Engineer: The target is the ribosomal silencing factor RsfS from the Terrabacteria group, possibly one domain of it, and the binder is a nanobody. What are the starting sequences?
Target sequence: MTKALRAAAVAEDRRAEDVIILDLRDQTLVTDYFVICTGTSRVQIRAIIEAVAEALADHGPRGLREGDESAQWVLLDHGDVVVHVFGPEARAFYRLERLWAEATVVSR
Starting binder sequence: QVQLQESGGGLVQAGGSLRLSCAASGSIGSLNIMTWYRQAPGKQREWVATMLPGRFLQYASSVEGRFTLSRDNAKNTVYLQMNSLKPEDTAVYYCNLRDPRGEYWGQGTQVTVSS

Co-folded model of the target and the binder:
């Protein structure tokens, strides 16, 4: 929880839009939380993911990044927290949060 | 253009196993979401399992512990290993892929589990 809240706050500090936290602890054993957000440009998407990676480095090993070549969807796998940064069209197309229904959104 | 081909369905007795394959042809993006759905006669299509980028896997509660996803990237193929099959698993199983170019569906493969 604490790591997910910090990732969300850092994303918001970088002006990420539509930042949500999904609590997945009752849905999967692979991770505890997704943090999902939107960056409006390729530069902002990269800035968000880099800032989150730096912020989470103090809480354990560095995360593994995927999707850098597309810049429309980048993820950071930090073990118990996975951060997803989408461009606006990719966010609407994939609708990743719908895979786990509305019951798991964390209030902030 | 991406084409999806399911295979591996068939008739099996309760408690048995099957492995479904979803082979993708054509050029697909490295980031994609592959999902298995199933539809039993007279029911709505239901989500079964999803493979996300970063090798994250998610299963419906009705199949968790019995079904296992895996991927062979060299063959562009996702597998659904179905163990401890029950009559309730009887359905047409559909493979779905979503990547930056679009959404694609296979034609489906029939799985029938007899009691």
């Amino acid at each position: 929880m604490t790591k997910a809240l910090r990732a969300a706050a850092v994303a918001e500090d970088r002006r990420a839009e539509d930042v949500i936290i999904l609590d997945l602890r009752d849905q999967t054993l692979v991770t505890d939380y997704f943090v999902i957000c939107t960056g409006t440009s390729r530069v902002q998407i990269r800035a968000i993911i880099e800032a989150v990676a730096e912020a989470l480095a103090d809480h354990g090993p560095r995360g593994l990044r995927e999707g850098d070549e597309s810049a429309q969807w980048v993820l950071l796998d930090h073990g118990d927290v996975v951060v997803h940064v989408f461009g606006p069209e990719a966010r609407a197309f994939y609708r990743l949060e719908r895979l786990w229904a509305e019951a798991t959104v964390v209030s902030r | 253009q991406v084409q999806l081909q399911e295979s591996g369905g068939g008739l099996v007795q309760a408690g048995g196993s099957l492995r479904l394959s979803c082979a993708a042809s054509g050029s697909i993006g490295s980031l994609n979401i592959m999902t298995w759905y199933r539809q039993a006669p007279g029911k709505q299509r239901e989500w079964v399992a999803t493979m996300l980028p970063g090798r994250f896997l998610q299963y419906a509660s009705s199949v968790e512990g019995r079904f296992t996803l895996s991927r062979d990237n060299a063959k562009n193929t996702v597998y659904l290993q179905m163990n401890s099959l029950k009559p309730e698993d009887t359905a047409v199983y559909y493979c779905n892929l979503r990547d930056p170019r679009g959404e694609y569906w296979g034609q489906g493969t029939q799985v029938t589990v007899s009691s």

Analyst: Residues are numbered sequentially along each chain, so the nanobody numbers follow no antibody scheme.

Engineer: Which part of the target does the site cover?

Analyst: It is largely greasy and aromatic. Target strands supply Phe34, Trp73, Leu75 and Val82, and target helices supply Ala71, Phe93, Tyr94, Leu96 and Leu99. Loops add Val30, Thr31 and Trp100. Acidic target residues, Glu66, Asp77 and Glu102, sit among them. Every structure and binding effect discussed here is computed: plausible, but not measured.

Engineer: What does the model show for the starting nanobody, and what happens with the first change, Ser30 to Asp in CDR1? That swaps a small polar side chain for a negatively charged one.

Analyst: The change leaves predicted binding about level, so the starting design remains the baseline. Neither version is placed reliably on the target, so no contact can be compared. The added charge has no visible effect, good or bad, and the cause stays open.

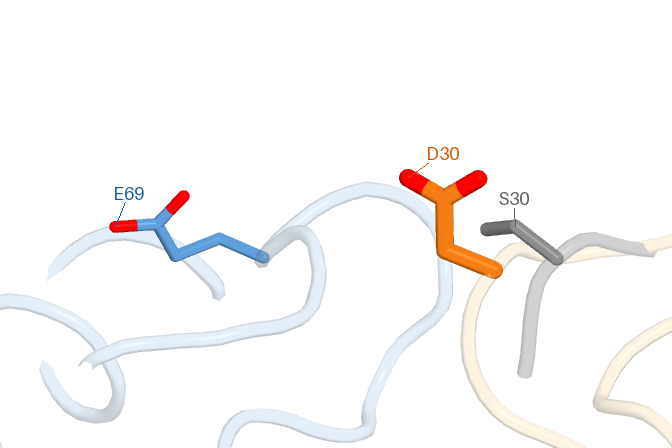
Close-up of the binder change Ser30 to Asp, with the old side chain in gray, the new one in orange and target residue Glu69 in blue. The close-ups each come from a single predicted structure, whose polar contacts are dashed; the text goes by what most predictions agree on, which may be fewer bonds.

Engineer: Next is Arg98 to Ile in CDR3, still on the starting design. A long, positively charged side chain becomes a shorter, greasy one.

Analyst: This variant underperforms the baseline in silico, so Arg98 stays. There is still no dependable placement for either version. One inference is that arginine's charge and hydrogen-bonding ability matter here, since isoleucine has neither, but no modelled contact is available to confirm it.

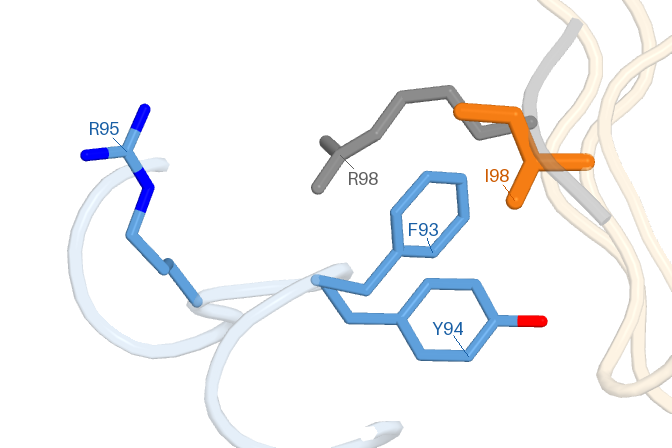
Close-up of the binder change Arg98 to Ile near target residues Phe93, Tyr94 and Arg95.

Engineer: What about its neighbor, Asp99 to Asn? The side chain keeps a similar size and stays polar but loses its negative charge.

Analyst: Predicted binding hardly moves, and the baseline is unchanged. The models do not settle where residue 99 lies against the target in either version. All that can be said is that removing this charge makes no clear difference.

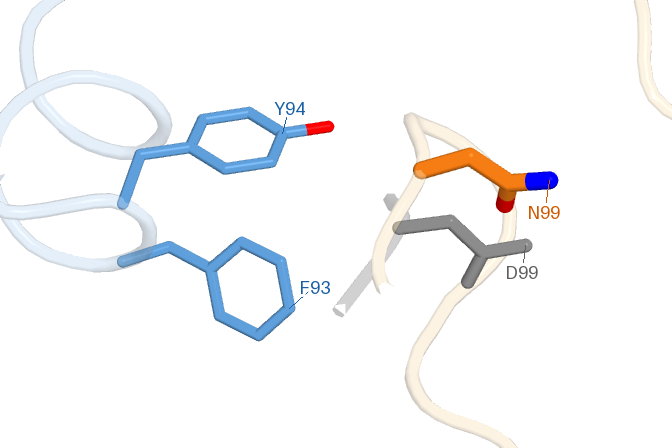
Close-up of the binder change Asp99 to Asn near target residues Phe93 and Tyr94.

Engineer: Then Gly102 to Lys, also in CDR3. Glycine has no side chain, while lysine brings a long, positively charged one.

Analyst: The two designs come out roughly even in silico, and Gly102 is kept. With no trustworthy position for the loop, the models cannot say whether the lysine reaches the target at all.

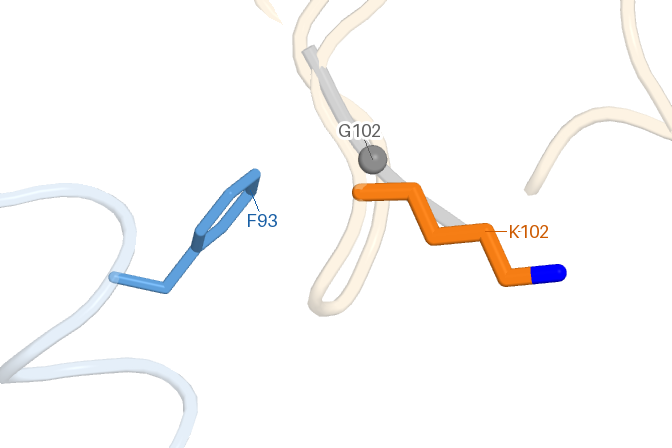
Close-up of the binder change Gly102 to Lys near target residue Phe93.

Engineer: Back to residue 99, this time Asp99 to Ile. That removes the charge and the polarity together.

Analyst: Again there is no clear change in predicted binding, and the baseline keeps Asp99. The contacts remain unresolved. Since asparagine and isoleucine both score level with aspartate, the inference is that this side chain's chemistry counts for little, at least in the starting design.

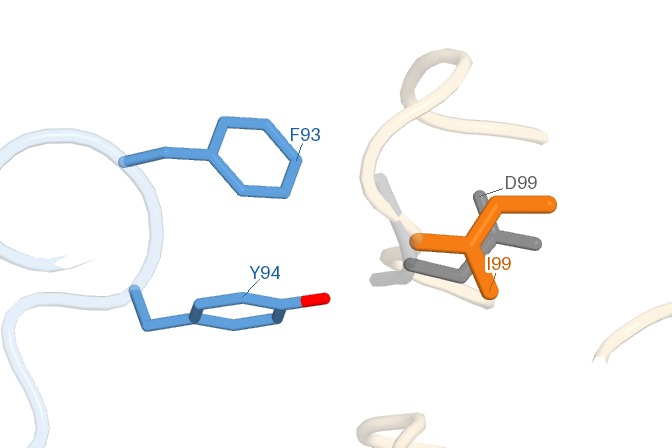
Close-up of the binder change Asp99 to Ile near target residues Phe93 and Tyr94.

Engineer: Moving to CDR2, the trial is Gln58 to Lys. Both side chains are long and polar, but lysine is positively charged.

Analyst: The modelled interface improves, and the Lys58 design becomes the baseline. The glutamine version has no reliable placement, but the lysine version does. Its side chain hydrogen-bonds to the backbone of target Leu99 and lies against target Leu99 and Trp100. A reasonable inference is that lysine suits this edge because its long chain can touch greasy residues while its charged end meets a polar backbone.

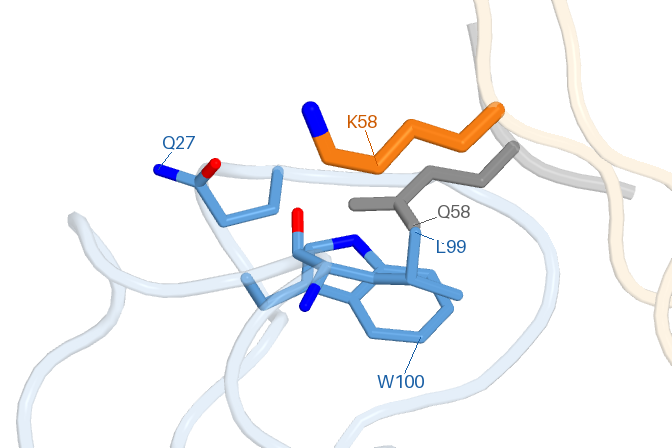
Close-up of the binder change Gln58 to Lys near target residues Gln27, Leu99 and Trp100.

Engineer: With Lys58 in place, consider Phe56 to Trp, also in CDR2. Phenylalanine rests against target Val30, Thr31 and Val82. Tryptophan is larger, still aromatic, and carries a polar group.

Analyst: The change is predicted to diminish binding, so Phe56 stays. That is not what the contacts alone suggest: tryptophan keeps all three neighbors and adds target Phe34, Leu75 and Asp77. Contacts therefore don't explain the loss. The larger ring may carry a cost that the contact list does not show.

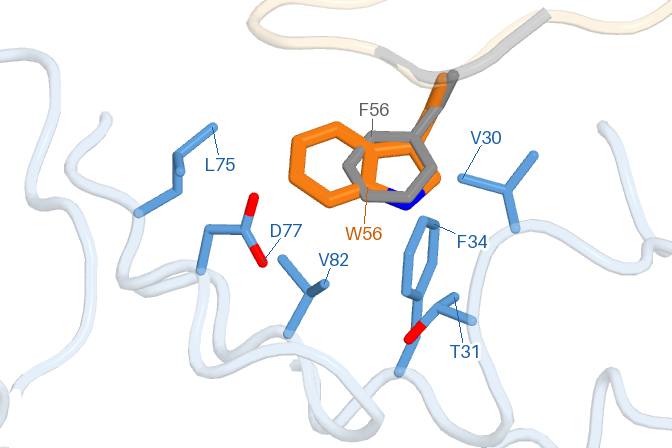
Close-up of the binder change Phe56 to Trp near target residues Val30, Thr31, Phe34, Leu75, Asp77 and Val82.

Engineer: Now CDR3 again, with Pro100 to Ser. In the baseline, the proline sits against target Ala71. Serine is smaller and polar, and it lacks the rigid ring.

Analyst: Ser100 outperforms the baseline in silico and is carried forward. The contact with target Ala71 gives way to one with target Asp68, and the backbone of Ser100 hydrogen-bonds to target Tyr94. The backbone of neighboring Asp99 gains a hydrogen bond to Tyr94 too. The likely reason is that losing proline's ring frees this stretch of backbone to pair with the tyrosine.

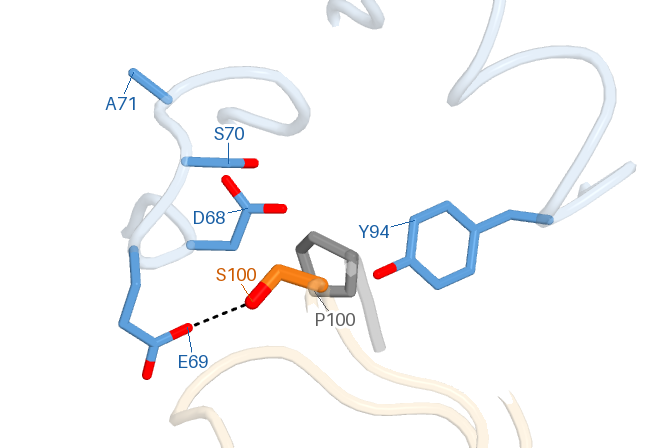
Close-up of the binder change Pro100 to Ser near target residues Asp68, Glu69, Ser70, Ala71 and Tyr94.

Engineer: Next, Arg98 to Trp on the Ser100 baseline. Here the arginine side chain hydrogen-bonds to the backbone of target Phe93 and Tyr94 and packs against both residues. Tryptophan would offer a broad aromatic surface instead.

Analyst: Predicted binding falls sharply, and Arg98 is retained. The tryptophan version loses its reliable placement altogether, so the arginine's contacts have no modelled replacement. The inference is that aromatic bulk cannot stand in for a long, charged side chain that both packs and hydrogen-bonds. The earlier loss with isoleucine fits that reading.

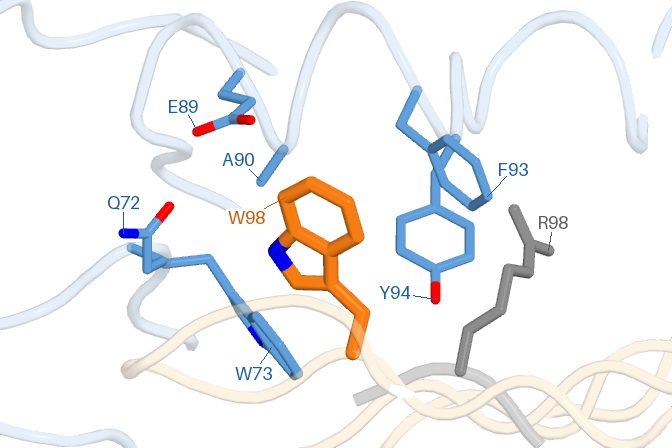
Close-up of the binder change Arg98 to Trp near target residues Gln72, Trp73, Glu89, Ala90, Phe93 and Tyr94.

Engineer: How about Ser100 to Thr? Threonine keeps the hydroxyl group and adds a methyl group.

Analyst: The modelled interface deteriorates, and Ser100 stays. Threonine's backbone still hydrogen-bonds to target Tyr94, and its side chain now packs there, but contact with target Asp68 goes. Elsewhere, Asp99 loses its backbone hydrogen bond to Tyr94, and binder residues Trp47 and Thr50 lose their packing on target Leu99. Perhaps the extra bulk shifts the loop, making a small residue the better fit.

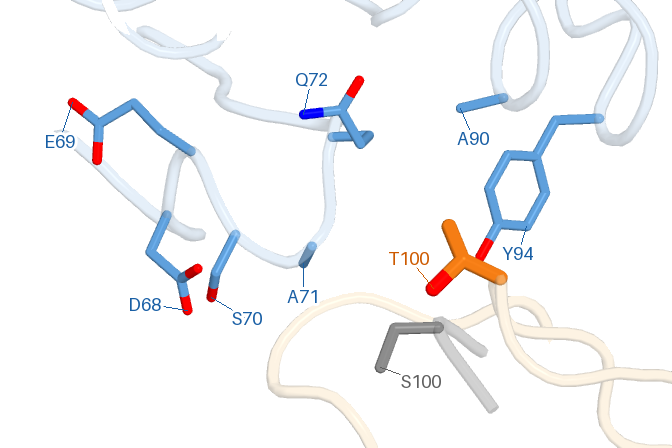
Close-up of the binder change Ser100 to Thr near target residues Asp68, Glu69, Ser70, Ala71, Gln72, Ala90 and Tyr94.

Engineer: Returning to CDR1, the trial is Ser30 to Asn. In the current baseline, the serine side chain hydrogen-bonds to the backbone of target Gly67, and its own backbone hydrogen-bonds to target Glu69. Asparagine is larger but also polar and uncharged.

Analyst: This change is predicted to boost binding, and Asn30 joins the baseline. Yet both hydrogen bonds are simply kept, with no new contact listed. The contacts do not account for the gain.

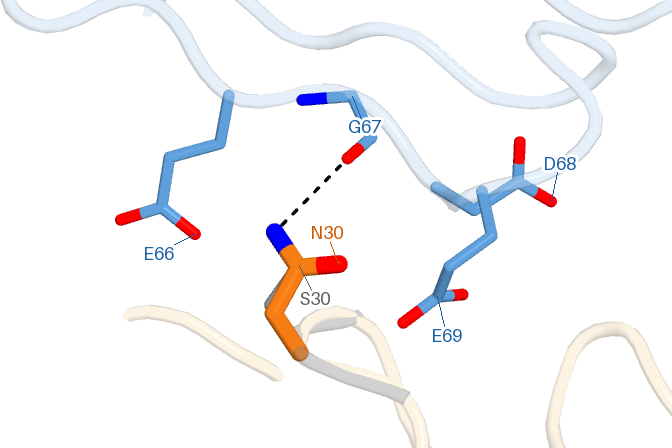
Close-up of the binder change Ser30 to Asn near target residues Glu66, Gly67, Asp68 and Glu69.

Engineer: Just beside it is Gly29, which makes only a marginal contact with target Glu69. The trial is Gly29 to Val, adding a branched, greasy side chain.

Analyst: Val29 underperforms in silico, so the glycine remains. The valine finds no lasting contact of its own. Nearby, Asn30 loses its hydrogen bond to the backbone of target Gly67, and Leu31 loses its packing on target Asp68. Binder Pro53 does gain contact with target Leu75, evidently without making up the difference. One inference is that bulk at residue 29 disturbs the polar contacts of this loop.

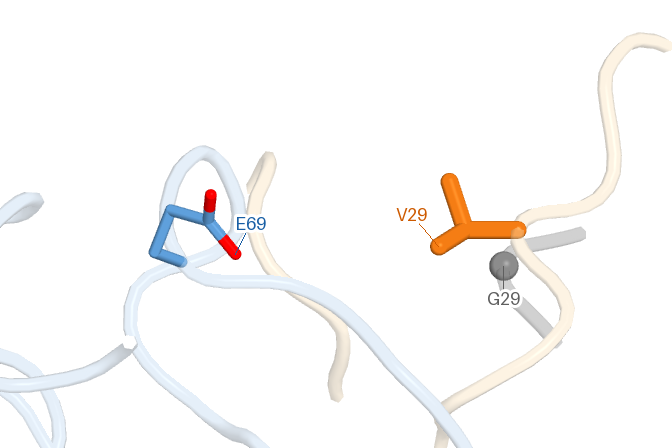
Close-up of the binder change Gly29 to Val near target residue Glu69.

Engineer: Then Pro53 to Ala in CDR2. The proline packs against target Trp73, and alanine is smaller and less rigid.

Analyst: The modelled interface improves again, and Ala53 enters the baseline. Alanine itself makes only slight contact, with target Leu75. The larger differences are around it: Leu52 now packs on target Trp73, Arg55 forms a salt bridge with target Glu66, and Ile33 moves its packing from Trp73 to target Leu99. In exchange, Asn30 loses its hydrogen bond to Gly67, and Leu31 its contact with Asp68. A smaller residue here may give its neighbors room to settle.

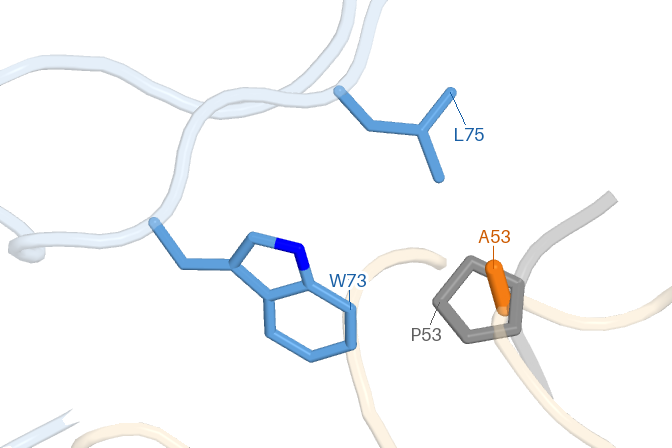
Close-up of the binder change Pro53 to Ala near target residues Trp73 and Leu75.

Engineer: The surroundings have changed, so what does Phe56 to Trp do against this baseline? Phenylalanine now touches target Val30, Thr31, Phe34, Val82 and Trp100.

Analyst: This time the two are about equal in predicted binding, and Phe56 is kept. Tryptophan holds all five contacts and adds a hydrogen bond to target Thr31. However, Ile33 loses its packing on target Leu99, and Arg98 loses its packing on target Tyr94. Those losses may offset the new bond. In neither setting does the larger ring bring a predicted benefit.

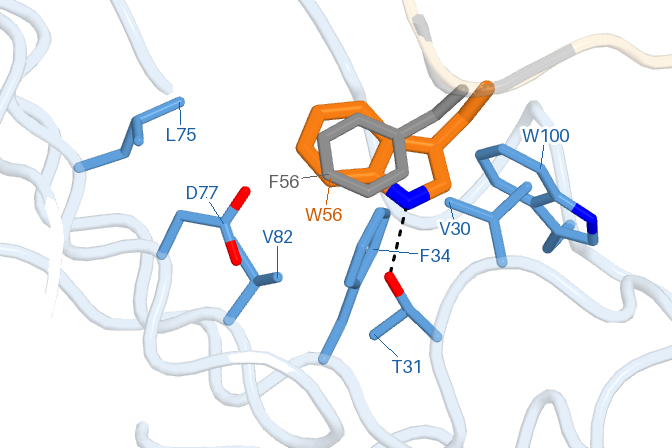
Close-up of the binder change Phe56 to Trp near target residues Val30, Thr31, Phe34, Leu75, Asp77, Val82 and Trp100.

Engineer: Residue 30 also has new surroundings, with Asn30 now packing on target Glu66. What if it goes back, Asn30 to Ser?

Analyst: There is no meaningful difference in silico, and the baseline keeps Asn30. Serine hydrogen-bonds to target Glu66 where asparagine packs on it, and Ile33 gains contact with target Trp73. Both small polar residues appear to be tolerated here, so the earlier advantage of asparagine seems to depend on the rest of the design.

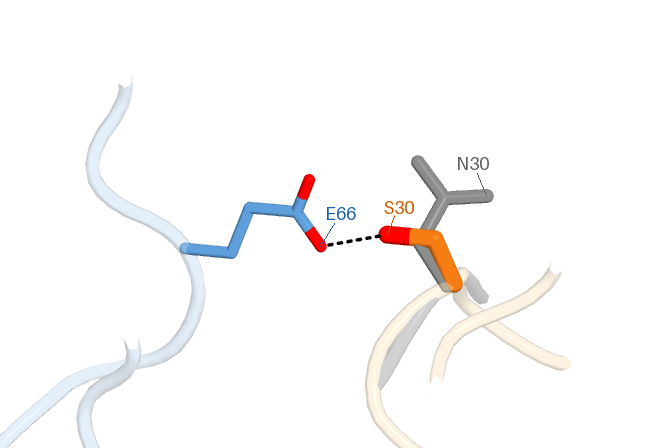
Close-up of the binder change Asn30 to Ser near target residue Glu66.

Engineer: And Ile33 to Val, in CDR1? Isoleucine packs on target Tyr94 and Leu99. Valine is also greasy but slightly smaller.

Analyst: Predicted binding holds steady, and Ile33 stays in the baseline. Valine still packs on target Tyr94 but no longer reaches Leu99, as its smaller size would suggest. That lost contact seems to cost little.

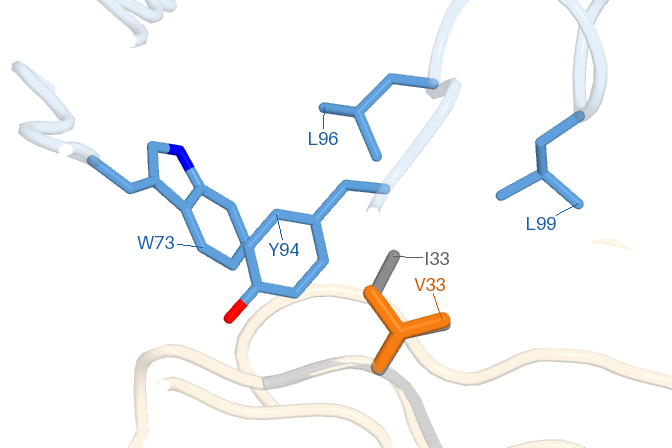
Close-up of the binder change Ile33 to Val near target residues Trp73, Tyr94, Leu96 and Leu99.

Engineer: Which design is best overall, then?

Analyst: It is the baseline carrying Asn30, Ala53, Lys58 and Ser100, which is predicted to bind far better than the starting nanobody. Its placement on the target is now modelled with confidence.
Final binder sequence: QVQLQESGGGLVQAGGSLRLSCAASGSIGNLNIMTWYRQAPGKQREWVATMLAGRFLKYASSVEGRFTLSRDNAKNTVYLQMNSLKPEDTAVYYCNLRDSRGEYWGQGTQVTVSS

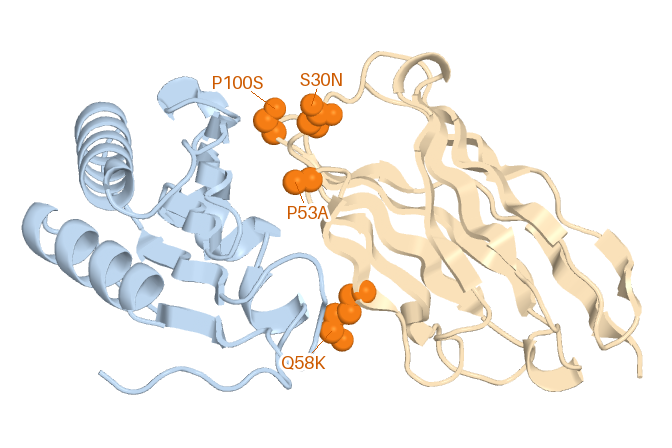
The whole final complex, with the target in pale blue, the binder in pale orange and the side chains that differ from the start shown as orange spheres.

Engineer: What do the predictions say this target wants from a binder?

Analyst: They favor a greasy center with well-placed polar and positive groups around it. In CDR2, Phe56 fills a pocket lined by target Val30, Thr31, Phe34, Val82 and Trp100, and Trp offers no gain there. Leu52 packs on target Phe34, Trp73, Leu96 and Trp100, while Leu31 in CDR1 covers Glu66, Trp73 and Leu75. Those two leucines were never varied, so their importance is inferred from contacts alone. At residue 33, either Ile or Val serves.

Engineer: And the charged positions?

Analyst: Positive charge suits the acidic spots. Lys58 pairs with target Glu102 in the final model, and Arg55, also untested, pairs with Glu66 and Asp77. Arg98 is the clearest case for keeping a residue: it grips the backbone of target Phe93 and Tyr94, and both Ile and Trp are predicted to be worse.

Engineer: What about the loop backbones, and what should be avoided?

Analyst: At residue 100, a small, flexible Ser is favored over Pro or Thr, with its backbone bonded to target Tyr94. Asp99 also uses its backbone there, which may be why its side chain seemed replaceable in the early trials, though those lacked a reliable placement. Residue 30 prefers a small polar side chain, with Asn ahead of Ser only in one setting. Ala is favored over Pro at residue 53. The predictions advise against bulk at Gly29 and against giving up the arginine at 98. More contacts alone are a poor guide, as the first Phe56 to Trp trial shows.